# Designing a minibinder against serine acetyltransferase

The target is serine acetyltransferase from Alphaproteobacteria, an enzyme of cysteine biosynthesis. All structures and binding effects described here are computed, not measured in a laboratory.

Target sequence: MSSVNKINRECPVWEKLLIEVNDAIEHEPDLKEFFTKAILDFSNIESSISYVLASQLQQNDFSLEKTQSIIYDAFISEEHAYKKIITDINTVIDRDPACITYYQPILFFKGFQSLQVYRAANYYWKKGNKATAFYLQSRASQVFDIDIHPAAIIGKGVLMDHATGLVIGETATVGDGCSIFHDVTLGATGSQSGDRHPKVGKNVTISANVSILGNIRIGDNVKIGASSLVLEDLPANCTAVGVPAKIKKQ

Starting binder sequence: MTPDQLGELVARKFMQYMSGMSQEEQREHLAALDNDELIEMLRASKSRRGRKLLRMIEAARAQ

Co-folded model of the target and the binder:
Amino acid sequence: MSSVNKINRECPVWEKLLIEVNDAIEHEPDLKEFFTKAILDFSNIESSISYVLASQLQQNDFSLEKTQSIIYDAFISEEHAYKKIITDINTVIDRDPACITYYQPILFFKGFQSLQVYRAANYYWKKGNKATAFYLQSRASQVFDIDIHPAAIIGKGVLMDHATGLVIGETATVGDGCSIFHDVTLGATGSQSGDRHPKVGKNVTISANVSILGNIRIGDNVKIGASSLVLEDLPANCTAVGVPAKIKKQ
Amino acid sequence: MTPDQLGELVARKFMQYMSGMSQEEQREHLAALDNDELIEMLRASKSRRGRKLLRMIEAARAQ
């Protein structure tokens, strides 16, 4: 559990966020209650994000408070979860030109929101609480139209840009620093069981409407052009386009 | 993803990609496919577009 002193001195992102939100309230007072309940009422970023996600995911008899505590417990229990959250936010700021505030990823960008839900689901998956992990996956899929299997291995600093229609399968791996756009599928090629999904390296750009199918390897720093169908391994540092995708000559 | 959904996805990508090609260019493109797993995936699908793509591939190879 984070202390007020830790937040005030050790989380520059949280400090900037508070400044931005107070400024936004001054200029747009109709949103005061919204910003206050989502951000200003909390003393740390983990509590704020877990509240925002819970308010979007709650349904039926599964209360907002219970949903928030489930997500929050994952964020404070998973080793290095705080640093992943911070790295993910900074990644959006650094790489998405539409992002001009720290509050946008948390409050409005469903790609970032779904990634954080996945991180909570992955914690519960590894802990053996698979029903909780599946619940979070299912809610995120219904709310965001983004379906990430809890068992997938997704690195830090991943940008999920818009990400509507993203599907990431059970045995997929996505390395640090990747950018993944909307309508991307990391899937299998058949009804096989076992290790059947793509292994994507570090710093890969997967443009919109790309399908990568099968237990194939995508090397580090690969760029895959929009609407491509990738059915074979791609070596590091290449650009591939087309259906089926082929390595572009330079 | 079910076999039918997978076949539909793949077929849509091929048809969109080939839509700017002439009939001869499409035939050449499909005849050059060398991926047995892709063909098997299409054979397992009952998708209308998947079946159509499979027939186009088979016709191109018979040329």

The starting design is a helical minibinder of 63 residues, lying across strands and loops of the target. Residues numbered up to 63 below are the binder's, and higher numbers are the target's.

On helix 1, L6 rests against the target's T189 and L213. K13 hydrogen-bonds to N209, including its backbone, and lies along S211, L229 and V243. F14 covers L229, V243 and P244, while Y17 meets G242 and V243. H29 on helix 2 hydrogen-bonds to the backbone of V243, and L33 in the following loop touches P244. On helix 3, E37 and M41 lean on T189, with E37 also hydrogen-bonding to it, and L38 sits against L231.

## Round 1: L9A/N35D/L38Y

Benchmarked against the starting design, the L9A/N35D/L38Y variant ranks far lower for predicted binding. Beforehand, L9 only grazes the target's T185 and S211, N35 grazes L231 and E232, and L38 contacts L231. The variant cannot be placed reliably on the target, so its contacts are unknown. An acid near E232 or a bulky ring against L231 could be responsible, as could the shortening at position 9. The starting design stays.

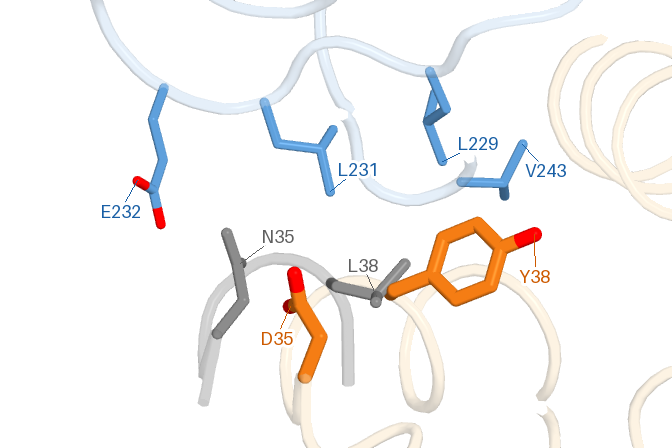
N35D and L38Y near the target's L229, L231, E232 and V243, with old side chains in gray, new ones in orange and target residues in blue. The close-ups each come from a single predicted structure, whose polar contacts are dashed; a bond that most other predictions lack is treated as absent in the text.

## Round 2: M41N

Introducing M41N into the binder leaves its predicted affinity about the same. Methionine on helix 3 lies against the target's T189, whereas the shorter, polar asparagine only brushes T189 and G190. L6 also loses touch with L213. The binder appears to tolerate both losses here, but with no gain the change is not kept.

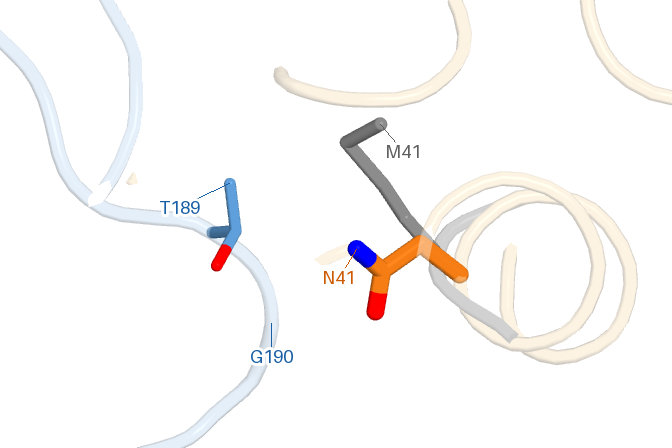
M41N beside the target's T189 and G190.

## Round 3: D34M

If D34M were made, binding would probably be almost untouched. D34, in the loop before helix 3, has only a glancing contact with the target's E232, and methionine finds no lasting partner. Removing an acid near another acid might seem useful, but this position is probably too peripheral to matter. D34 stays.

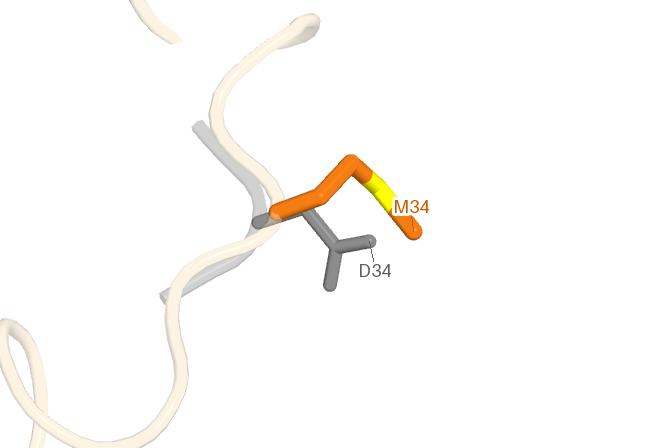
D34M, with no target residue close enough to be drawn.

## Round 4: E37I

E37I is predicted to render the binder more potent at binding the target. Glutamate on helix 3 both hydrogen-bonds to the target's T189 and rests against it. Isoleucine gives up the bond and keeps the close contact. Threonine has a methyl group as well as a hydroxyl, so a nonpolar neighbor may suit it well, without the cost of drawing a charge partly out of water. The E37I variant becomes the best design so far.

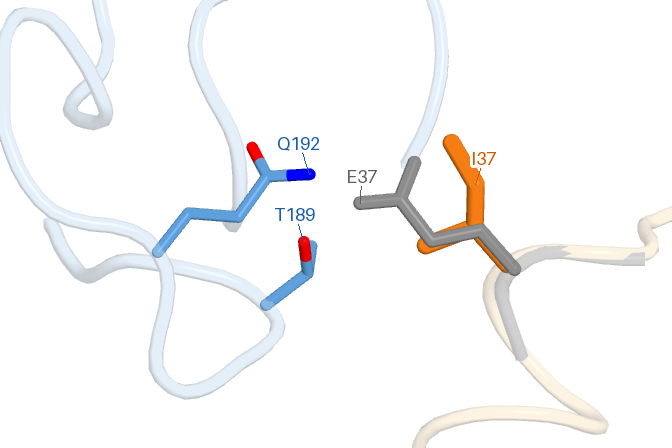
E37I beside the target's T189 and Q192.

## Round 5: F14Y/Y17W/N35L

Introducing F14Y/Y17W/N35L is expected to lower binding relative to the best design so far. Y14 keeps phenylalanine's contacts with the target's L229, V243 and P244, and W17 keeps tyrosine's with G242 and V243. L35 settles against E232 and P244, while L6 slips off L213. The larger rings reach no new partners and may fit less comfortably, though no single change can be blamed. The set is dropped.

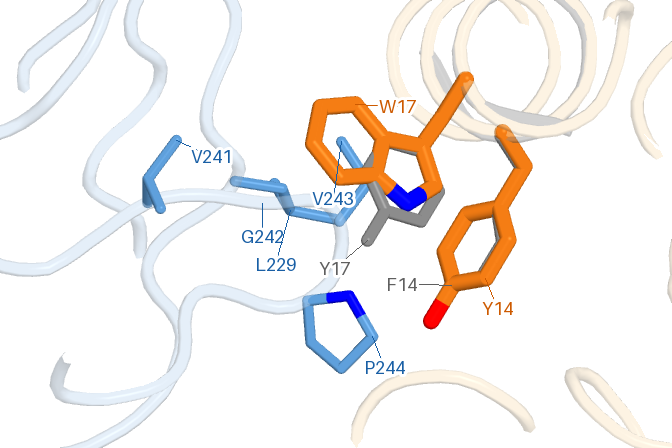
F14Y and Y17W near the target's L229, G242, V243 and P244.

## Round 6: P3A

After P3A, the binder is predicted to show roughly the same affinity as the best design so far. Position 3 lies at the start of helix 1, where neither proline nor alanine makes lasting contact with the target. Both residues are comfortable in the first turn of a helix, which may explain the indifference. P3 is retained.

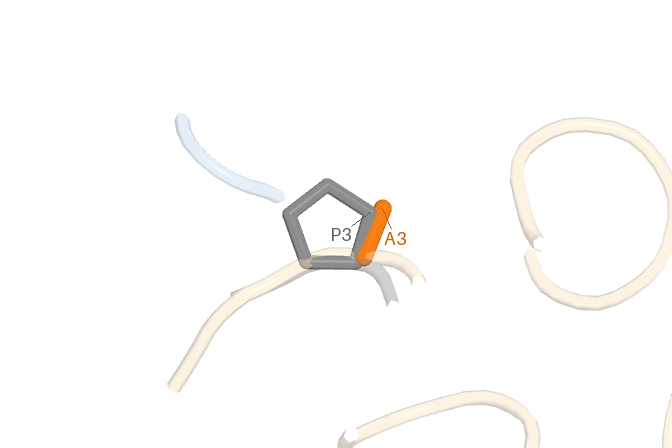
P3A, with no target residue near enough to appear.

## Round 7: K13Q/F14V/N35D

Against the best design so far, the K13Q/F14V/N35D variant ranks far lower for predicted binding. Q13 hydrogen-bonds to the target's N209 backbone and to S211, but lacks lysine's close fit along S211, L229 and V243. V14 reaches only V243, giving up L229 and P244. D35 puts a negative charge close to E232. Elsewhere, L9 gains contact with T185 and L38 leaves L231.

Lost nonpolar cover and charge repulsion are both plausible causes, and this round cannot separate them. The changes are discarded.

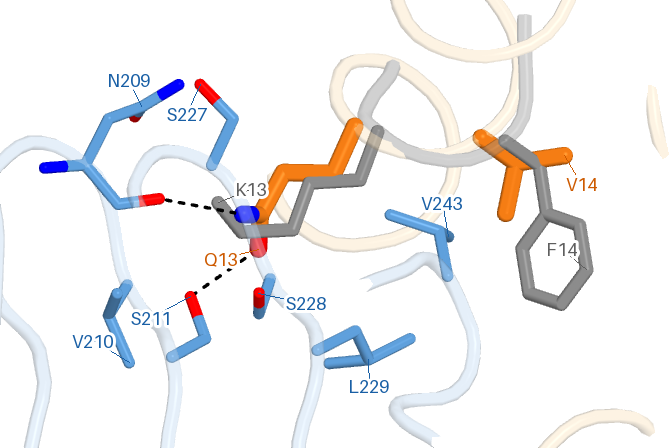
K13Q and F14V near the target's N209, S211, L229 and V243.

## Round 8: L33Y

Introducing L33Y into the binder decreases its predicted affinity. Leucine and tyrosine both sit against the target's P244 from the binder's loop, so the contacts do not explain the loss. Aromatic rings often pair well with proline, but this spot may lack room for one. L33 stays.

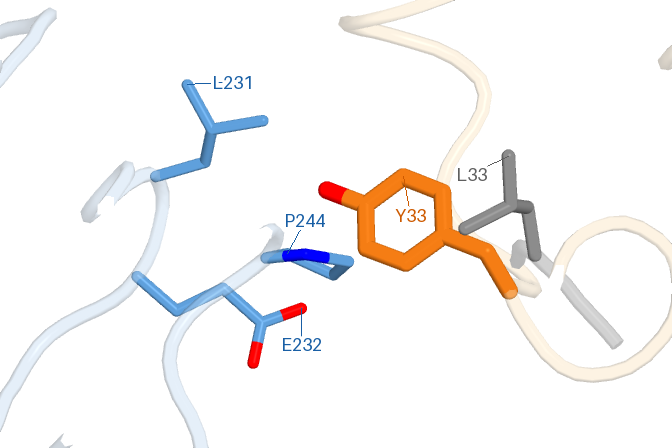
L33Y near the target's L231, E232 and P244.

## Round 9: K13R/F14K/I37V

If K13R/F14K/I37V were made, binding would probably be severely compromised. R13 keeps the hydrogen bonds to the target's N209 and adds bonding to S211. It lies against N209 and V243 but leaves L229. K14 bonds to the V243 backbone and touches that residue, abandoning L229 and P244. V37 holds T189 and also reaches L231.

Elsewhere, N35 gains P244, L6 loses L213, and H29 loses its bond to V243. As in round 7, new polar contacts do not appear to compensate for uncovering a nonpolar patch, though the individual effects are unknown. None of these changes is kept.

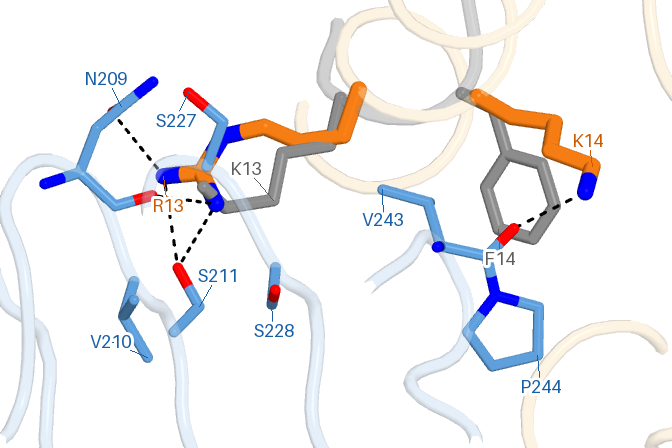
K13R and F14K near the target's N209, S211, V243 and P244.

## Round 10: M41S

M41S is predicted to render the binder less potent than the best design so far. Serine trades methionine's contact with the target's T189 for a hydrogen bond to the G190 backbone, and L6 loses L213. Asparagine caused similar losses without a clear penalty in round 2, although that binder still had E37. Lost contact alone is therefore an incomplete explanation. M41 stays.

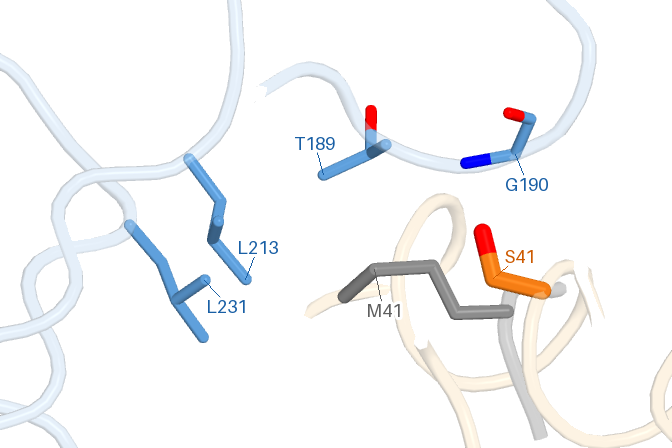
M41S near the target's T189, G190, L213 and L231.

## Round 11: H29F

Introducing H29F is expected to lower binding to the target. Histidine on helix 2 hydrogen-bonds to the backbone of the target's V243. Phenylalanine has no polar ring atom to do this and only skims V243 and P244, while L38 also loses L231. The bond probably helps position this side of the binder in a way that a nonpolar ring cannot. H29 is retained.

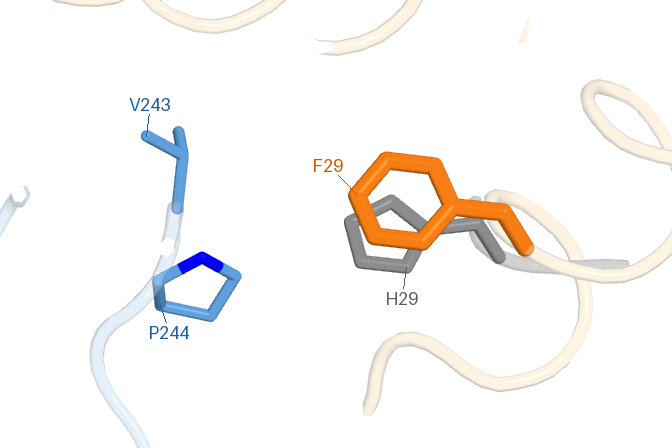
H29F beside the target's V243 and P244.

## Round 12: M41F

After M41F, the binder is predicted to show a loss in affinity relative to the best design so far. Phenylalanine rests on the target's T189 just as methionine does, so the contacts offer no clear reason. A broad, rigid ring may adapt less well to this loop than a flexible chain. The change is dropped.

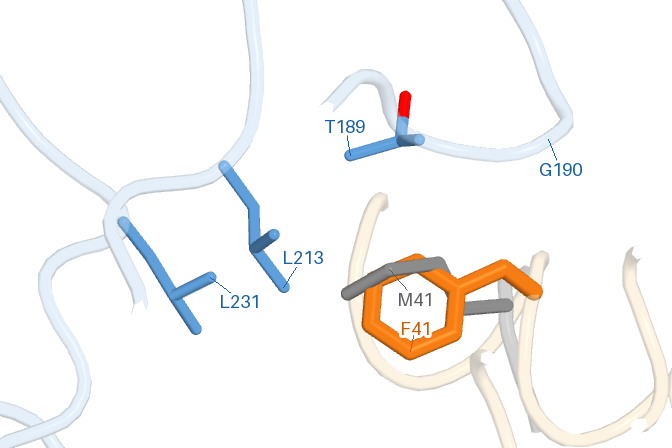
M41F with the target's T189, G190, L213 and L231.

## Round 13: K13V

Compared with the best design so far, the K13V variant ranks far lower for predicted binding. Valine keeps only the contact with the target's V243, losing the hydrogen bonds to N209 and the reach to S211 and L229. This lone substitution shows that the model is very sensitive to position 13. A short, branched side chain apparently cannot span the site, even though it is nonpolar. K13 stays.

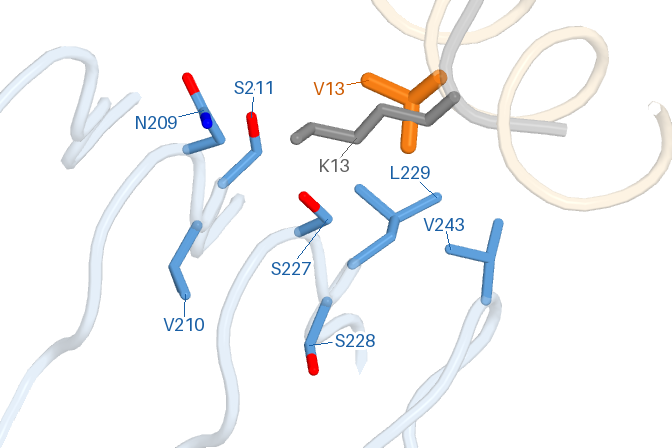
K13V near the target's N209, S211, L229 and V243.

## Round 14: Q16N/Y17H/M41Q

Introducing Q16N/Y17H/M41Q into the binder sharply decreases its predicted affinity. Position 16 makes no lasting contact before or after. H17 keeps the target's V243 but loses G242, and Q41 shifts from T189 to G190. I37 also comes away from T189. Weakening both the G242 and T189 regions at once may account for the drop, but the blame cannot be divided. The set is discarded.

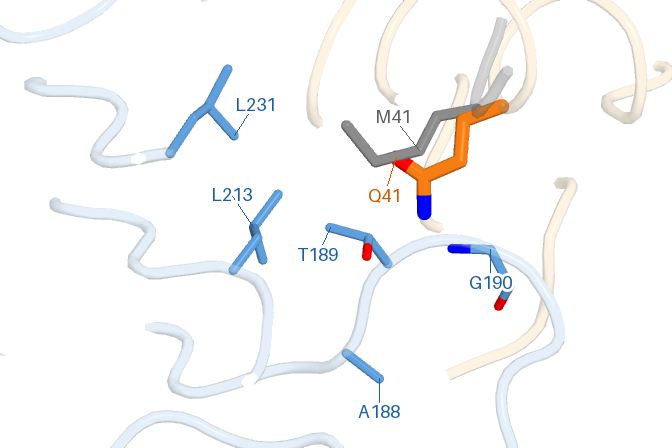
M41Q near the target's A188, T189, G190, L213 and L231.

## Round 15: K13N

If K13N were made, binding would probably be greatly weakened. Asparagine hydrogen-bonds to the target's S211 and to the backbones of N209, S227 and S228. It touches L229 but no longer V243. Around it, L9 gains T185, S211 and L213, while L6 loses L213 and F14 loses L229 and P244.

This pattern suggests that helix 1 shifts to satisfy the short polar side chain, at the expense of the fit of F14. The extra hydrogen bonds do not appear to repay that cost, and the change is not kept.

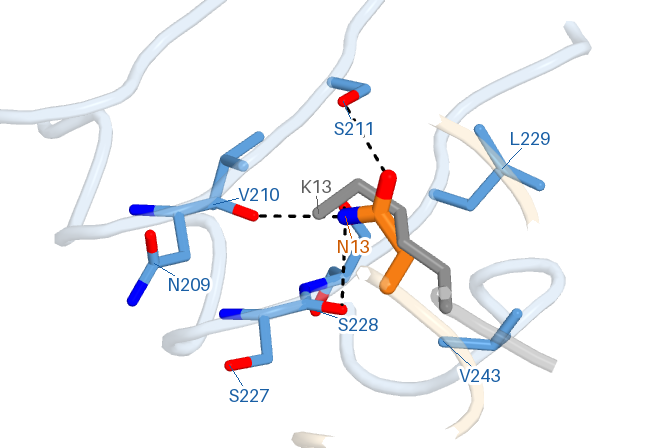
K13N among the target's N209, S211, S227, S228, L229 and V243.

## Round 16: K13G

K13G is predicted to render the binder far less potent at binding the target. Without a side chain, position 13 retains only a faint contact with the target's V243 and nothing with N209, S211 or L229. Glycine probably leaves a gap at the interface and may also loosen helix 1. K13 remains.

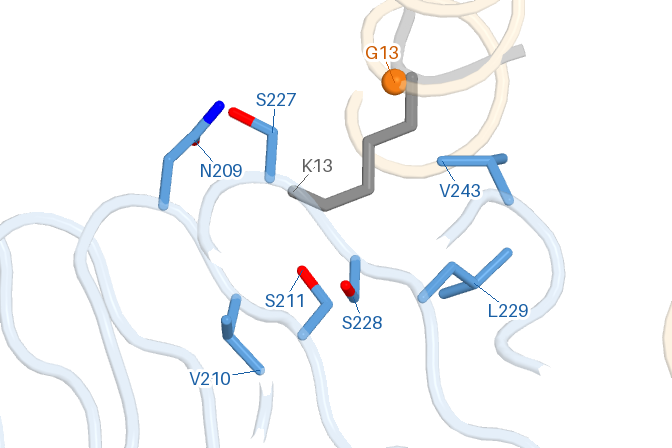
K13G facing the target's N209, S211, L229 and V243.

## Round 17: K13M/N35A/L38V

Introducing K13M/N35A/L38V is expected to raise binding above that of the best design so far. M13 gives up the hydrogen bonds to the target's N209, but keeps S211, L229 and V243 and adds S228. A35 loses asparagine's marginal contacts with L231 and E232, and V38 only grazes L231.

Methionine is long and unbranched like lysine, and may fill the same space without burying a charge. This would fit the earlier results with shorter residues at position 13. However, the gain belongs to the set, since none of these changes is tested alone. All three are carried forward.

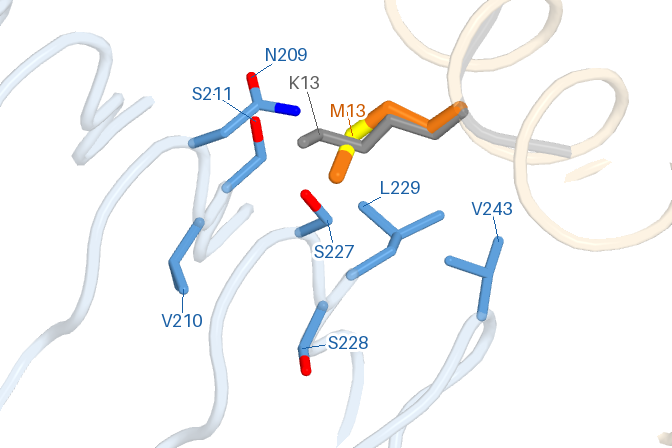
K13M among the target's N209, S211, S228, L229 and V243.

## The resulting design

The best design overall is the round 17 variant, carrying K13M/N35A/E37I/L38V. Its predicted binding is far better than that of the start, and its interface is modelled with confidence.

Final binder sequence: MTPDQLGELVARMFMQYMSGMSQEEQREHLAALDADIVIEMLRASKSRRGRKLLRMIEAARAQ

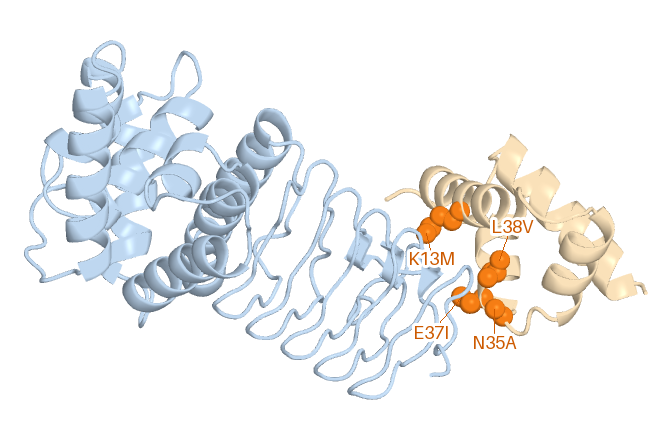
The whole final complex, with the target in pale blue, the binder in pale orange and side chains that differ from the start as orange spheres.

## What this target wants from a binder

The predictions favor close nonpolar cover of the target's L229, V243 and P244. Binder position 13 appears to need a long, slender side chain spanning S211, L229 and V243, as methionine or lysine does. Valine, asparagine and glycine are strongly disfavored there. F14 and Y17 extend the cover and are best retained, although their replacements are tested only in combinations. Nearby, the predictions favor H29 for its bond to the V243 backbone, and leucine over tyrosine at position 33.

Around the target's T189, the favored arrangement is isoleucine at position 37, flanked by L6 and M41. Serine and phenylalanine are disfavored at position 41. Positions 3 and 34 look tolerant, and small residues at 35 and 38 are compatible with the best predicted binding.

The predictions argue against trading nonpolar contact for extra hydrogen bonds and against enlarging side chains that already fit. More tentatively, they also disfavor an acid at position 35, next to the target's E232.